A binding site that mixes hydrocarbon with charge poses a double problem: the binder has to cover the nonpolar side chains without stranding the charged ones away from water. This site, on a type II toxin-antitoxin system RelE/ParE family toxin from Alphaproteobacteria, was of that kind, with leucines, isoleucines and valines lying among glutamates and lysines on helices and a strand. The binder was a nanobody. All structures and changes in binding described here came from computer prediction, and none was measured at the bench.

Target sequence: MLELVITKPAERHLEAIAAWTIKHWGQAQLETYKGGLENALVALMNNPHIGQNASDVRIGYRKYFIQDYWIYYEVTREAVIVHAFLHGRQNPSEHL

Starting nanobody: EVQLVESGGGLVQAGGSLRLSCVASGITLSLYQSAWYRQPPGNERDWVATIIGDLKLYADSVKGRFTVSRDNAKNTLYLQMNSLEPEDTATYYCWDNDHKIWGQGTLVTVSS

Residues are numbered sequentially along each chain, without an antibody numbering scheme, and every substitution was in the binder.

In the starting model, binder Y32 in CDR1 lay against target E11 and E15, and binder Q33 hydrogen-bonded to the backbone of target L4 and I6. In CDR2, I52 rested on target I6, L55 on target L14, K34 and E38, and L57 on target E38, L41 and V42. Framework W47 covered target M1 and M45.

The first candidate, D54F/K56T/N97Q, was predicted to strengthen binding. In CDR2, D54 had only grazed target K34 and E38, whereas F54 settled against target L14, A18, L30 and K34, a patch whose hydrocarbon plausibly suited a ring better than a carboxylate. T56 kept the backbone hydrogen bond that K56 had made to target E38 and added side-chain bonds to target K34 and E38. In CDR3, Q97 stayed as marginal as N97 had been. The credit could not be divided, and all three substitutions were carried forward as the best design so far.

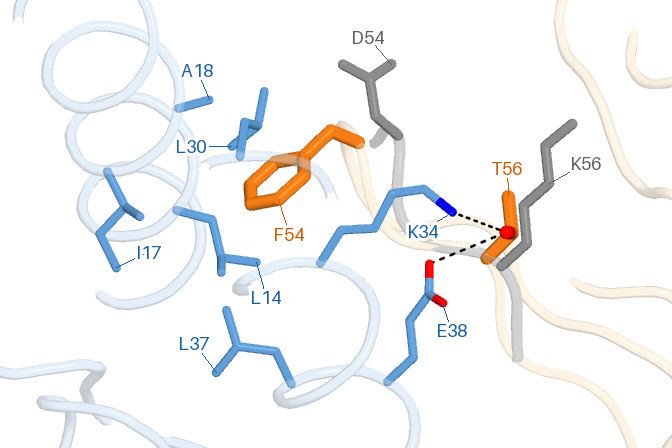
D54F and K56T near target L14, A18, L30, K34 and E38, with old side chains in gray, new ones in orange and target residues in blue. The close-ups each come from a single predicted structure, whose polar contacts are dashed; some don't hold up in repeat predictions, and the text doesn't count them.

With Y32G/T56L/D98E, predicted affinity stayed about level, and the candidate was not kept. G32 gave up the tyrosine's packing on target E11 and its hydrogen bond to target E15. L56 traded the threonine's side-chain bonds for packing on target K34, while E98 in CDR3 preserved the aspartate's salt bridge to target K8 without its closeness to the like-charged target E11. Either the lost bonds were worth little or the changes offset one another.

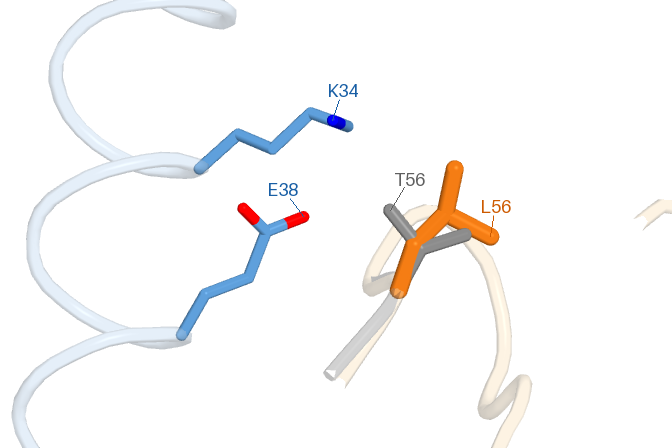
T56L beside target K34 and E38.

Y32F/Q33I/G53L was expected to be a weaker binder than the best design so far. F32 lay on target I6, E11 and L14, and L53 reached target L14 and E15 where glycine had made no lasting contact. However, I33 hardly met the strand that Q33 had hydrogen-bonded to, and binder T56 lost its bond to target K34. The added bulk may have disturbed the fit of neighboring residues.

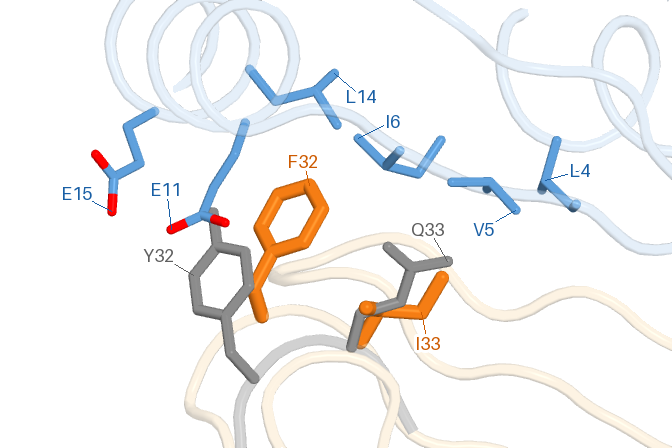
Y32F and Q33I with target L4, I6, E11, L14 and E15.

Predicted affinity fell sharply for Q33P/I52G/G53I. P33 lay against target E11 in place of the glutamine's bonds to the strand, and G52 lost the isoleucine's packing on target L4 and I6. Although I53 met target E11 and E15, binder T56 lost its side-chain bonds. Uncovering the nonpolar strand from two positions at once was a likely cost.

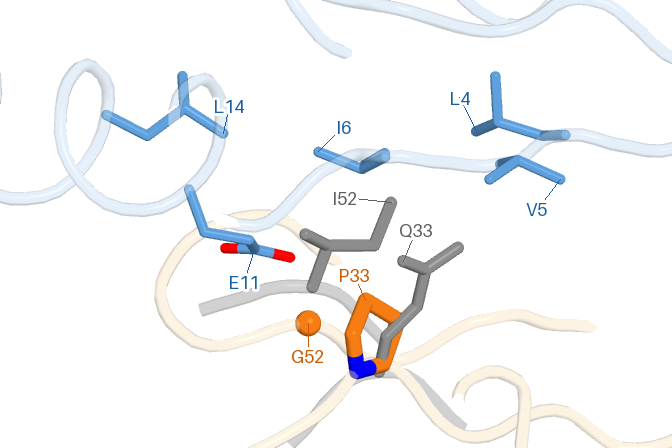
Q33P and I52G near target L4, I6 and E11.

T56R/L57Y/Y58V was predicted to bind much more weakly. R56 retained only the backbone bond to target E38. Y57 kept the leucine's partners and also reached target L4 and M45, while V58, like the tyrosine before it, just brushed target V42. The contacts did not readily explain so large a fall, though arginine may have been unwelcome near target K34, or tyrosine too large for the leucine's place.

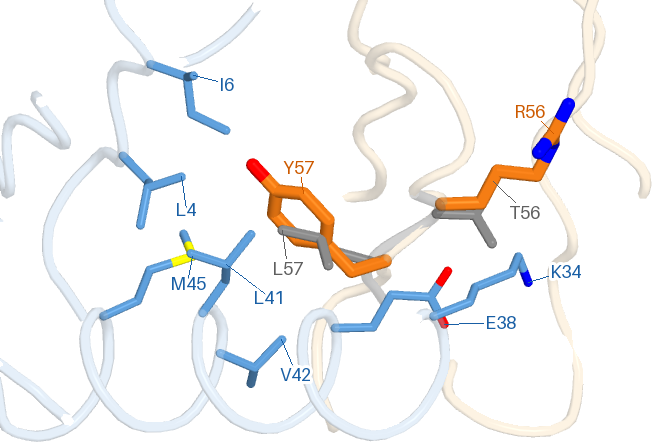
L57Y and T56R with target K34, E38, L41, V42 and M45.

For G53V/L55S/Y58H, the model predicted a large loss of affinity. L55 had spanned target L14, K34, L37 and E38, but S55 reached only E38. V53 gained contact with target E11, L14 and E15, H58 made no lasting contact, and binder T56 lost its side-chain bonds. A small polar serine probably could not replace leucine between the helices, although the branched valine may also have contributed.

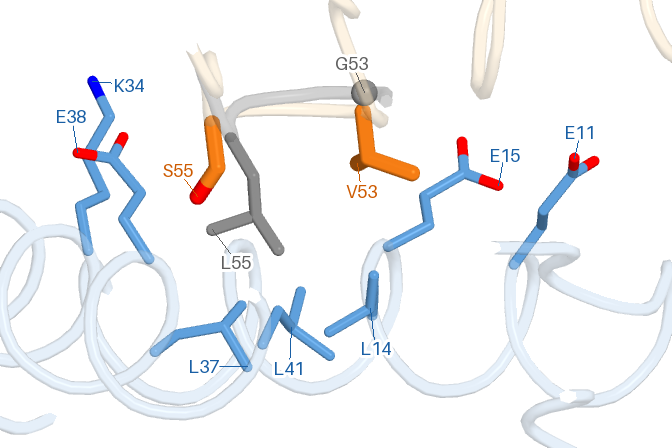
L55S and G53V among target E11, L14, E15, K34, L37 and E38.

Q33L/F54N/Y58D was predicted to weaken binding. The nanobody shifted on the target, and neither L33 nor N54 held a contact, so both the glutamine's strand bonds and the phenylalanine's packing were gone. D58 made a backbone hydrogen bond to target E38 but brought a negative charge close to it. Given the shift, this said little about leucine at binder position 33 in the original orientation.

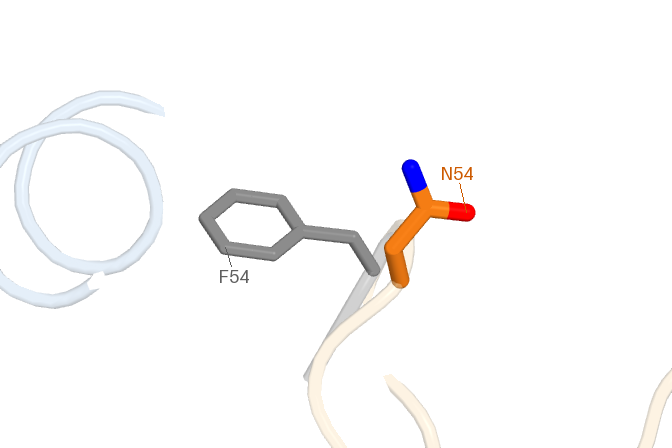
F54N with the old binder laid onto the new pose, where no target residue is close enough to be drawn.

F54G/L55I/Y58Q was expected to be a far weaker binder. The pose moved here too. G54 only skimmed target E15, I55 lay on target L14 and E15 and no longer on K34, L37 and E38, and Q58 made a backbone bond to target E38. Removing the ring and reshaping the adjacent leucine apparently left CDR2 without its former seat.

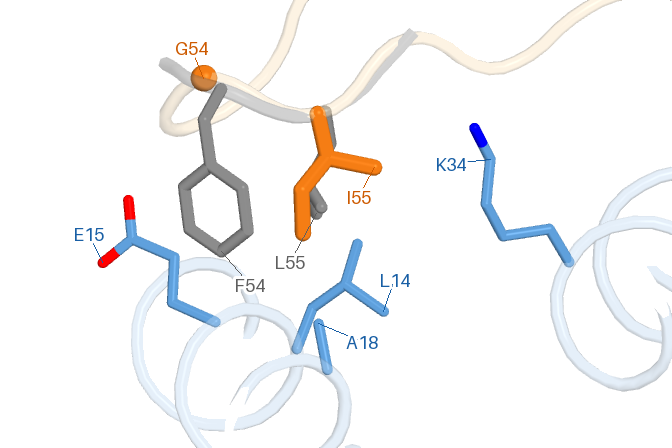
L55I and F54G near target L14, E15, A18 and K34, with the old binder laid onto the new pose.

Predicted affinity dropped steeply with L57N/Y58L/Q97L. The model could not place this nanobody with confidence, so its contacts were unknown. Since Y58 and Q97 had been peripheral, the likeliest cause was a polar asparagine replacing the leucine that had covered target L41 and V42.

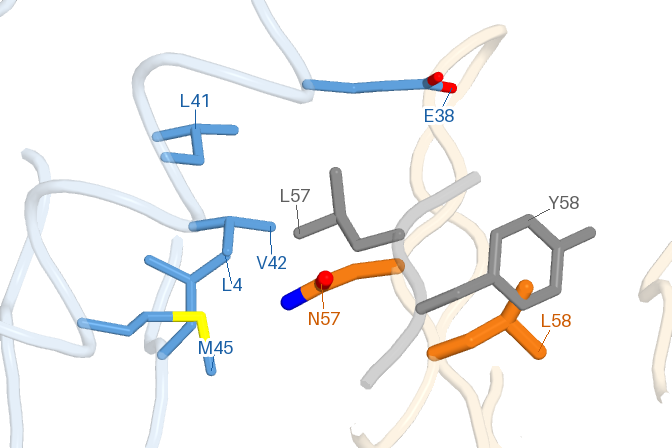
L57N and Y58L with target E38, L41 and V42.

F54E/T56R/Q97L was predicted to bind more weakly. E54 formed a salt bridge with target K34 but gave up the ring's packing on target L14, A18 and L30. R56 kept just the backbone bond to target E38, and L97 gained contact with target V5. An ion pair, which must compete with water, seemed a poor exchange for the lost packing and hydrogen bonds.

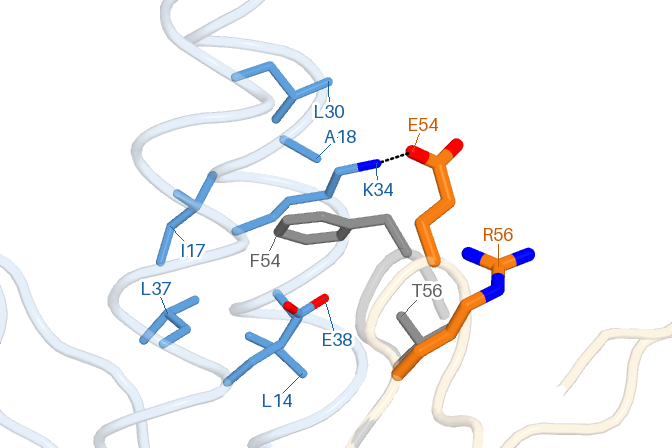
F54E and T56R near target L14, A18, L30, K34 and E38.

Y32G/Q33L/G53A was predicted to bind more tightly. G32 replaced the tyrosine's contacts with a backbone hydrogen bond to target E11. L33 gave up the glutamine's backbone bonds and packed on target L4 and I6, while binder Q97 picked up a bond to the backbone of target I6. A53 set a methyl group against target L14, seemingly filling a gap without disturbing the bonds of binder T56. Y32G and Q33L had each appeared in a candidate that brought no gain, so the benefit may have depended on the combination. All three were kept, making this the best design so far.

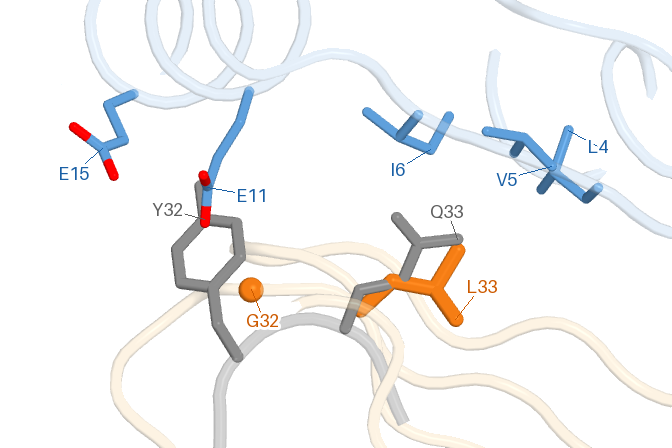
Q33L and Y32G with target L4, I6, E11 and E15.

F54Y/L55R/T56I was predicted to weaken binding severely. No reliable pose emerged to replace the packing of F54 and L55 or the hydrogen bonds of T56. Arginine would have put a charge where leucine had met target L14 and L37, a plausible cause, but the tyrosine and isoleucine could not be judged separately.

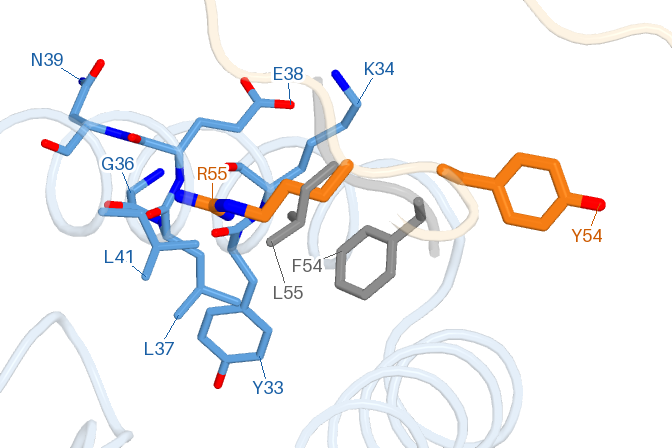
F54Y and L55R near target K34, L37 and E38, with the variant laid onto the earlier design's pose.

S34L/I52V/T56L left predicted affinity essentially unchanged and was not adopted. Binder position 34 in CDR1 stayed out of contact, V52 held target I6 but lost E11, and L56 kept only the backbone bond to target E38. Leucine at 56 had now been tolerated twice, suggesting that the threonine's side-chain bonds were dispensable.

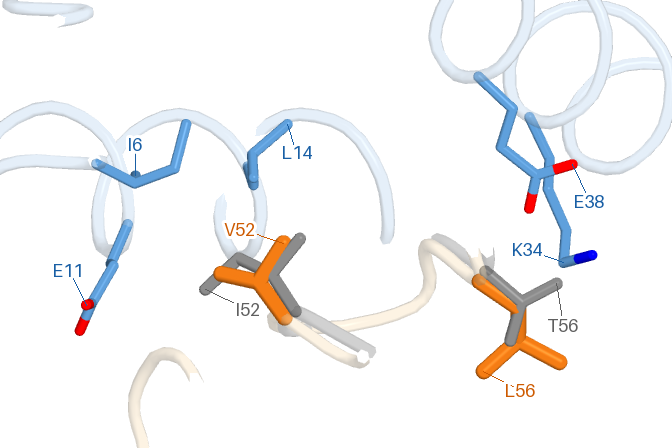
I52V and T56L with target I6, E11, K34 and E38.

Predicted affinity fell with G32Y/A53G/F54D, which restored three starting residues. Y32 packed on target E11 in place of the glycine's backbone bond, G53 lost target L14, and D54 merely grazed target K34 and E38. Binder T56 also lost its side-chain bonds. The result was consistent with the nonpolar patch around target L14 needing cover.

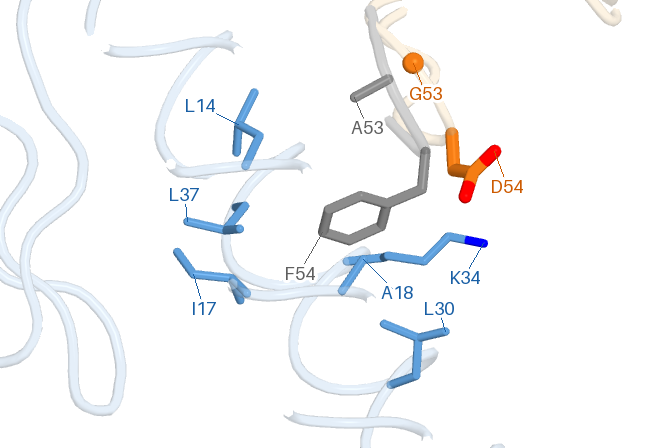
F54D and A53G near target L14, A18, L30 and K34.

L57R/Y58N/D98H was expected to be a much weaker binder. Its placement was too uncertain for contacts to be read. It had removed both the leucine on target L41 and V42 and the aspartate paired with target K8, and either loss could have mattered.

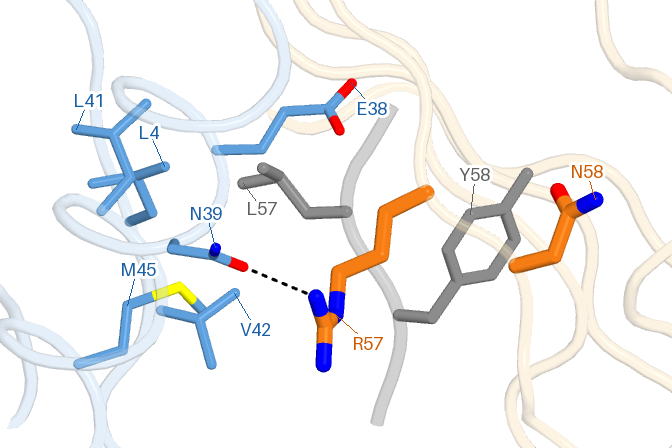
L57R and Y58N with target E38, L41 and V42.

With F54M/Q97V/D98Y, predicted affinity fell a long way. M54 kept target L14, A18 and K34 but missed L30. V97 still touched target V5 but lost the bond to the target I6 backbone, and Y98 packed on target K8 in place of the salt bridge. Because methionine preserved much of the ring's packing, the polar contacts lost from CDR3 may have accounted for a good part of the fall.

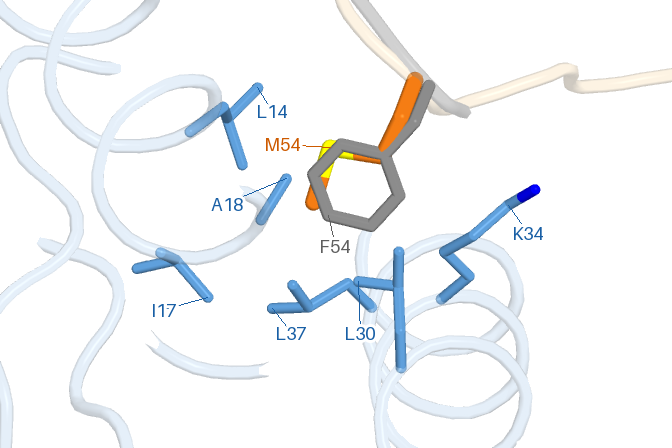
F54M beside target L14, A18, L30 and K34.

L33G/F54H/L57W was predicted to bind far more weakly, and the model found no dependable pose for it. It altered three nonpolar contacts together: glycine removed the side chain from target L4 and I6, histidine replaced the phenylalanine with a more polar ring, and tryptophan may have been too bulky over target L41 and V42.

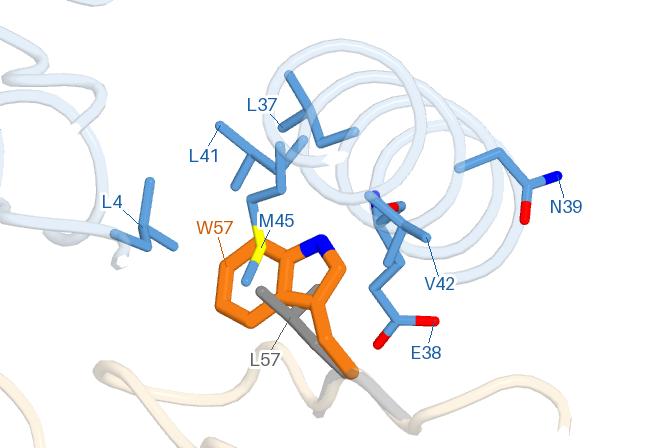
L57W near target E38, L41 and V42, with the variant laid onto the earlier design's pose.

L33Y/F54H/Y58R was predicted to weaken binding greatly. Y33 kept the leucine's packing and added a bond to the backbone of target L4, and R58 remained marginal. H54 touched target A18 and K34 but no longer L14 or L30, while binder G32 and T56 lost hydrogen bonds. The smaller, more polar ring probably covered the patch poorly, though the tyrosine could have shared the blame.

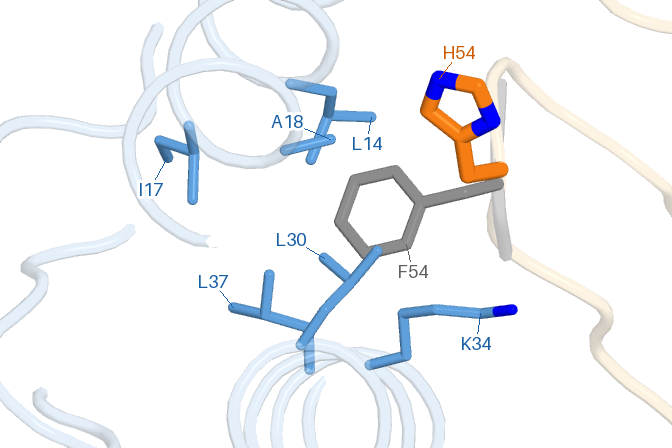
F54H beside target L14, A18, L30 and K34.

The best design overall carried Y32G/Q33L/G53A/D54F/K56T/N97Q. It was predicted to bind much more tightly than the starting nanobody, and its interface was modelled with confidence.

Final nanobody: EVQLVESGGGLVQAGGSLRLSCVASGITLSLGLSAWYRQPPGNERDWVATIIAFLTLYADSVKGRFTVSRDNAKNTLYLQMNSLEPEDTATYYCWDQDHKIWGQGTLVTVSS

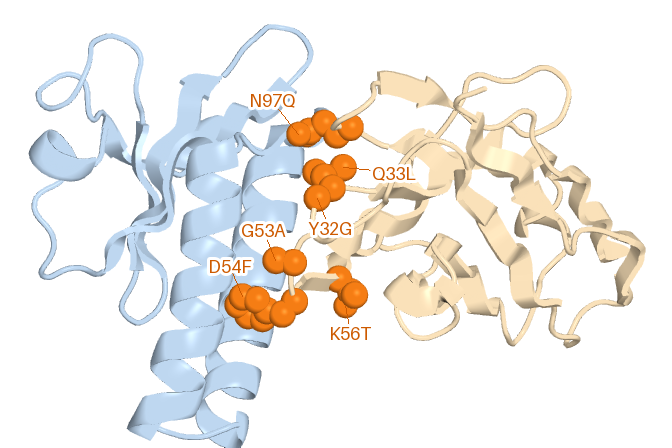
The whole final complex, with the target in pale blue, the binder in pale orange and the side chains that differ from the start as orange spheres.

Although no substitution was tested alone, the predictions favored a closely fitted nonpolar surface centered on CDR2. That meant phenylalanine at binder 54 over target L14, A18, L30 and K34, leucine at 55 between target L14 and L37, and leucine at 57 on target L41 and V42. Every candidate that replaced one of these was predicted to bind more weakly. For the strand at target L4 and I6, the predictions favored leucine at binder 33 and isoleucine or valine at 52, with glycine at 32 and alanine at 53 nearby, and framework W47 remained on target M1 and M45.

Around that core, they favored threonine or leucine at binder 56, with its backbone bonded to target E38, glutamine at 97 for the target I6 backbone, and an acidic residue at 98 for target K8. They weighed against polar or charged side chains at binder 54, 55 and 57, larger rings at 57, residues bigger than alanine at 53, arginine at 56, and trading nonpolar packing for a salt bridge to target K34.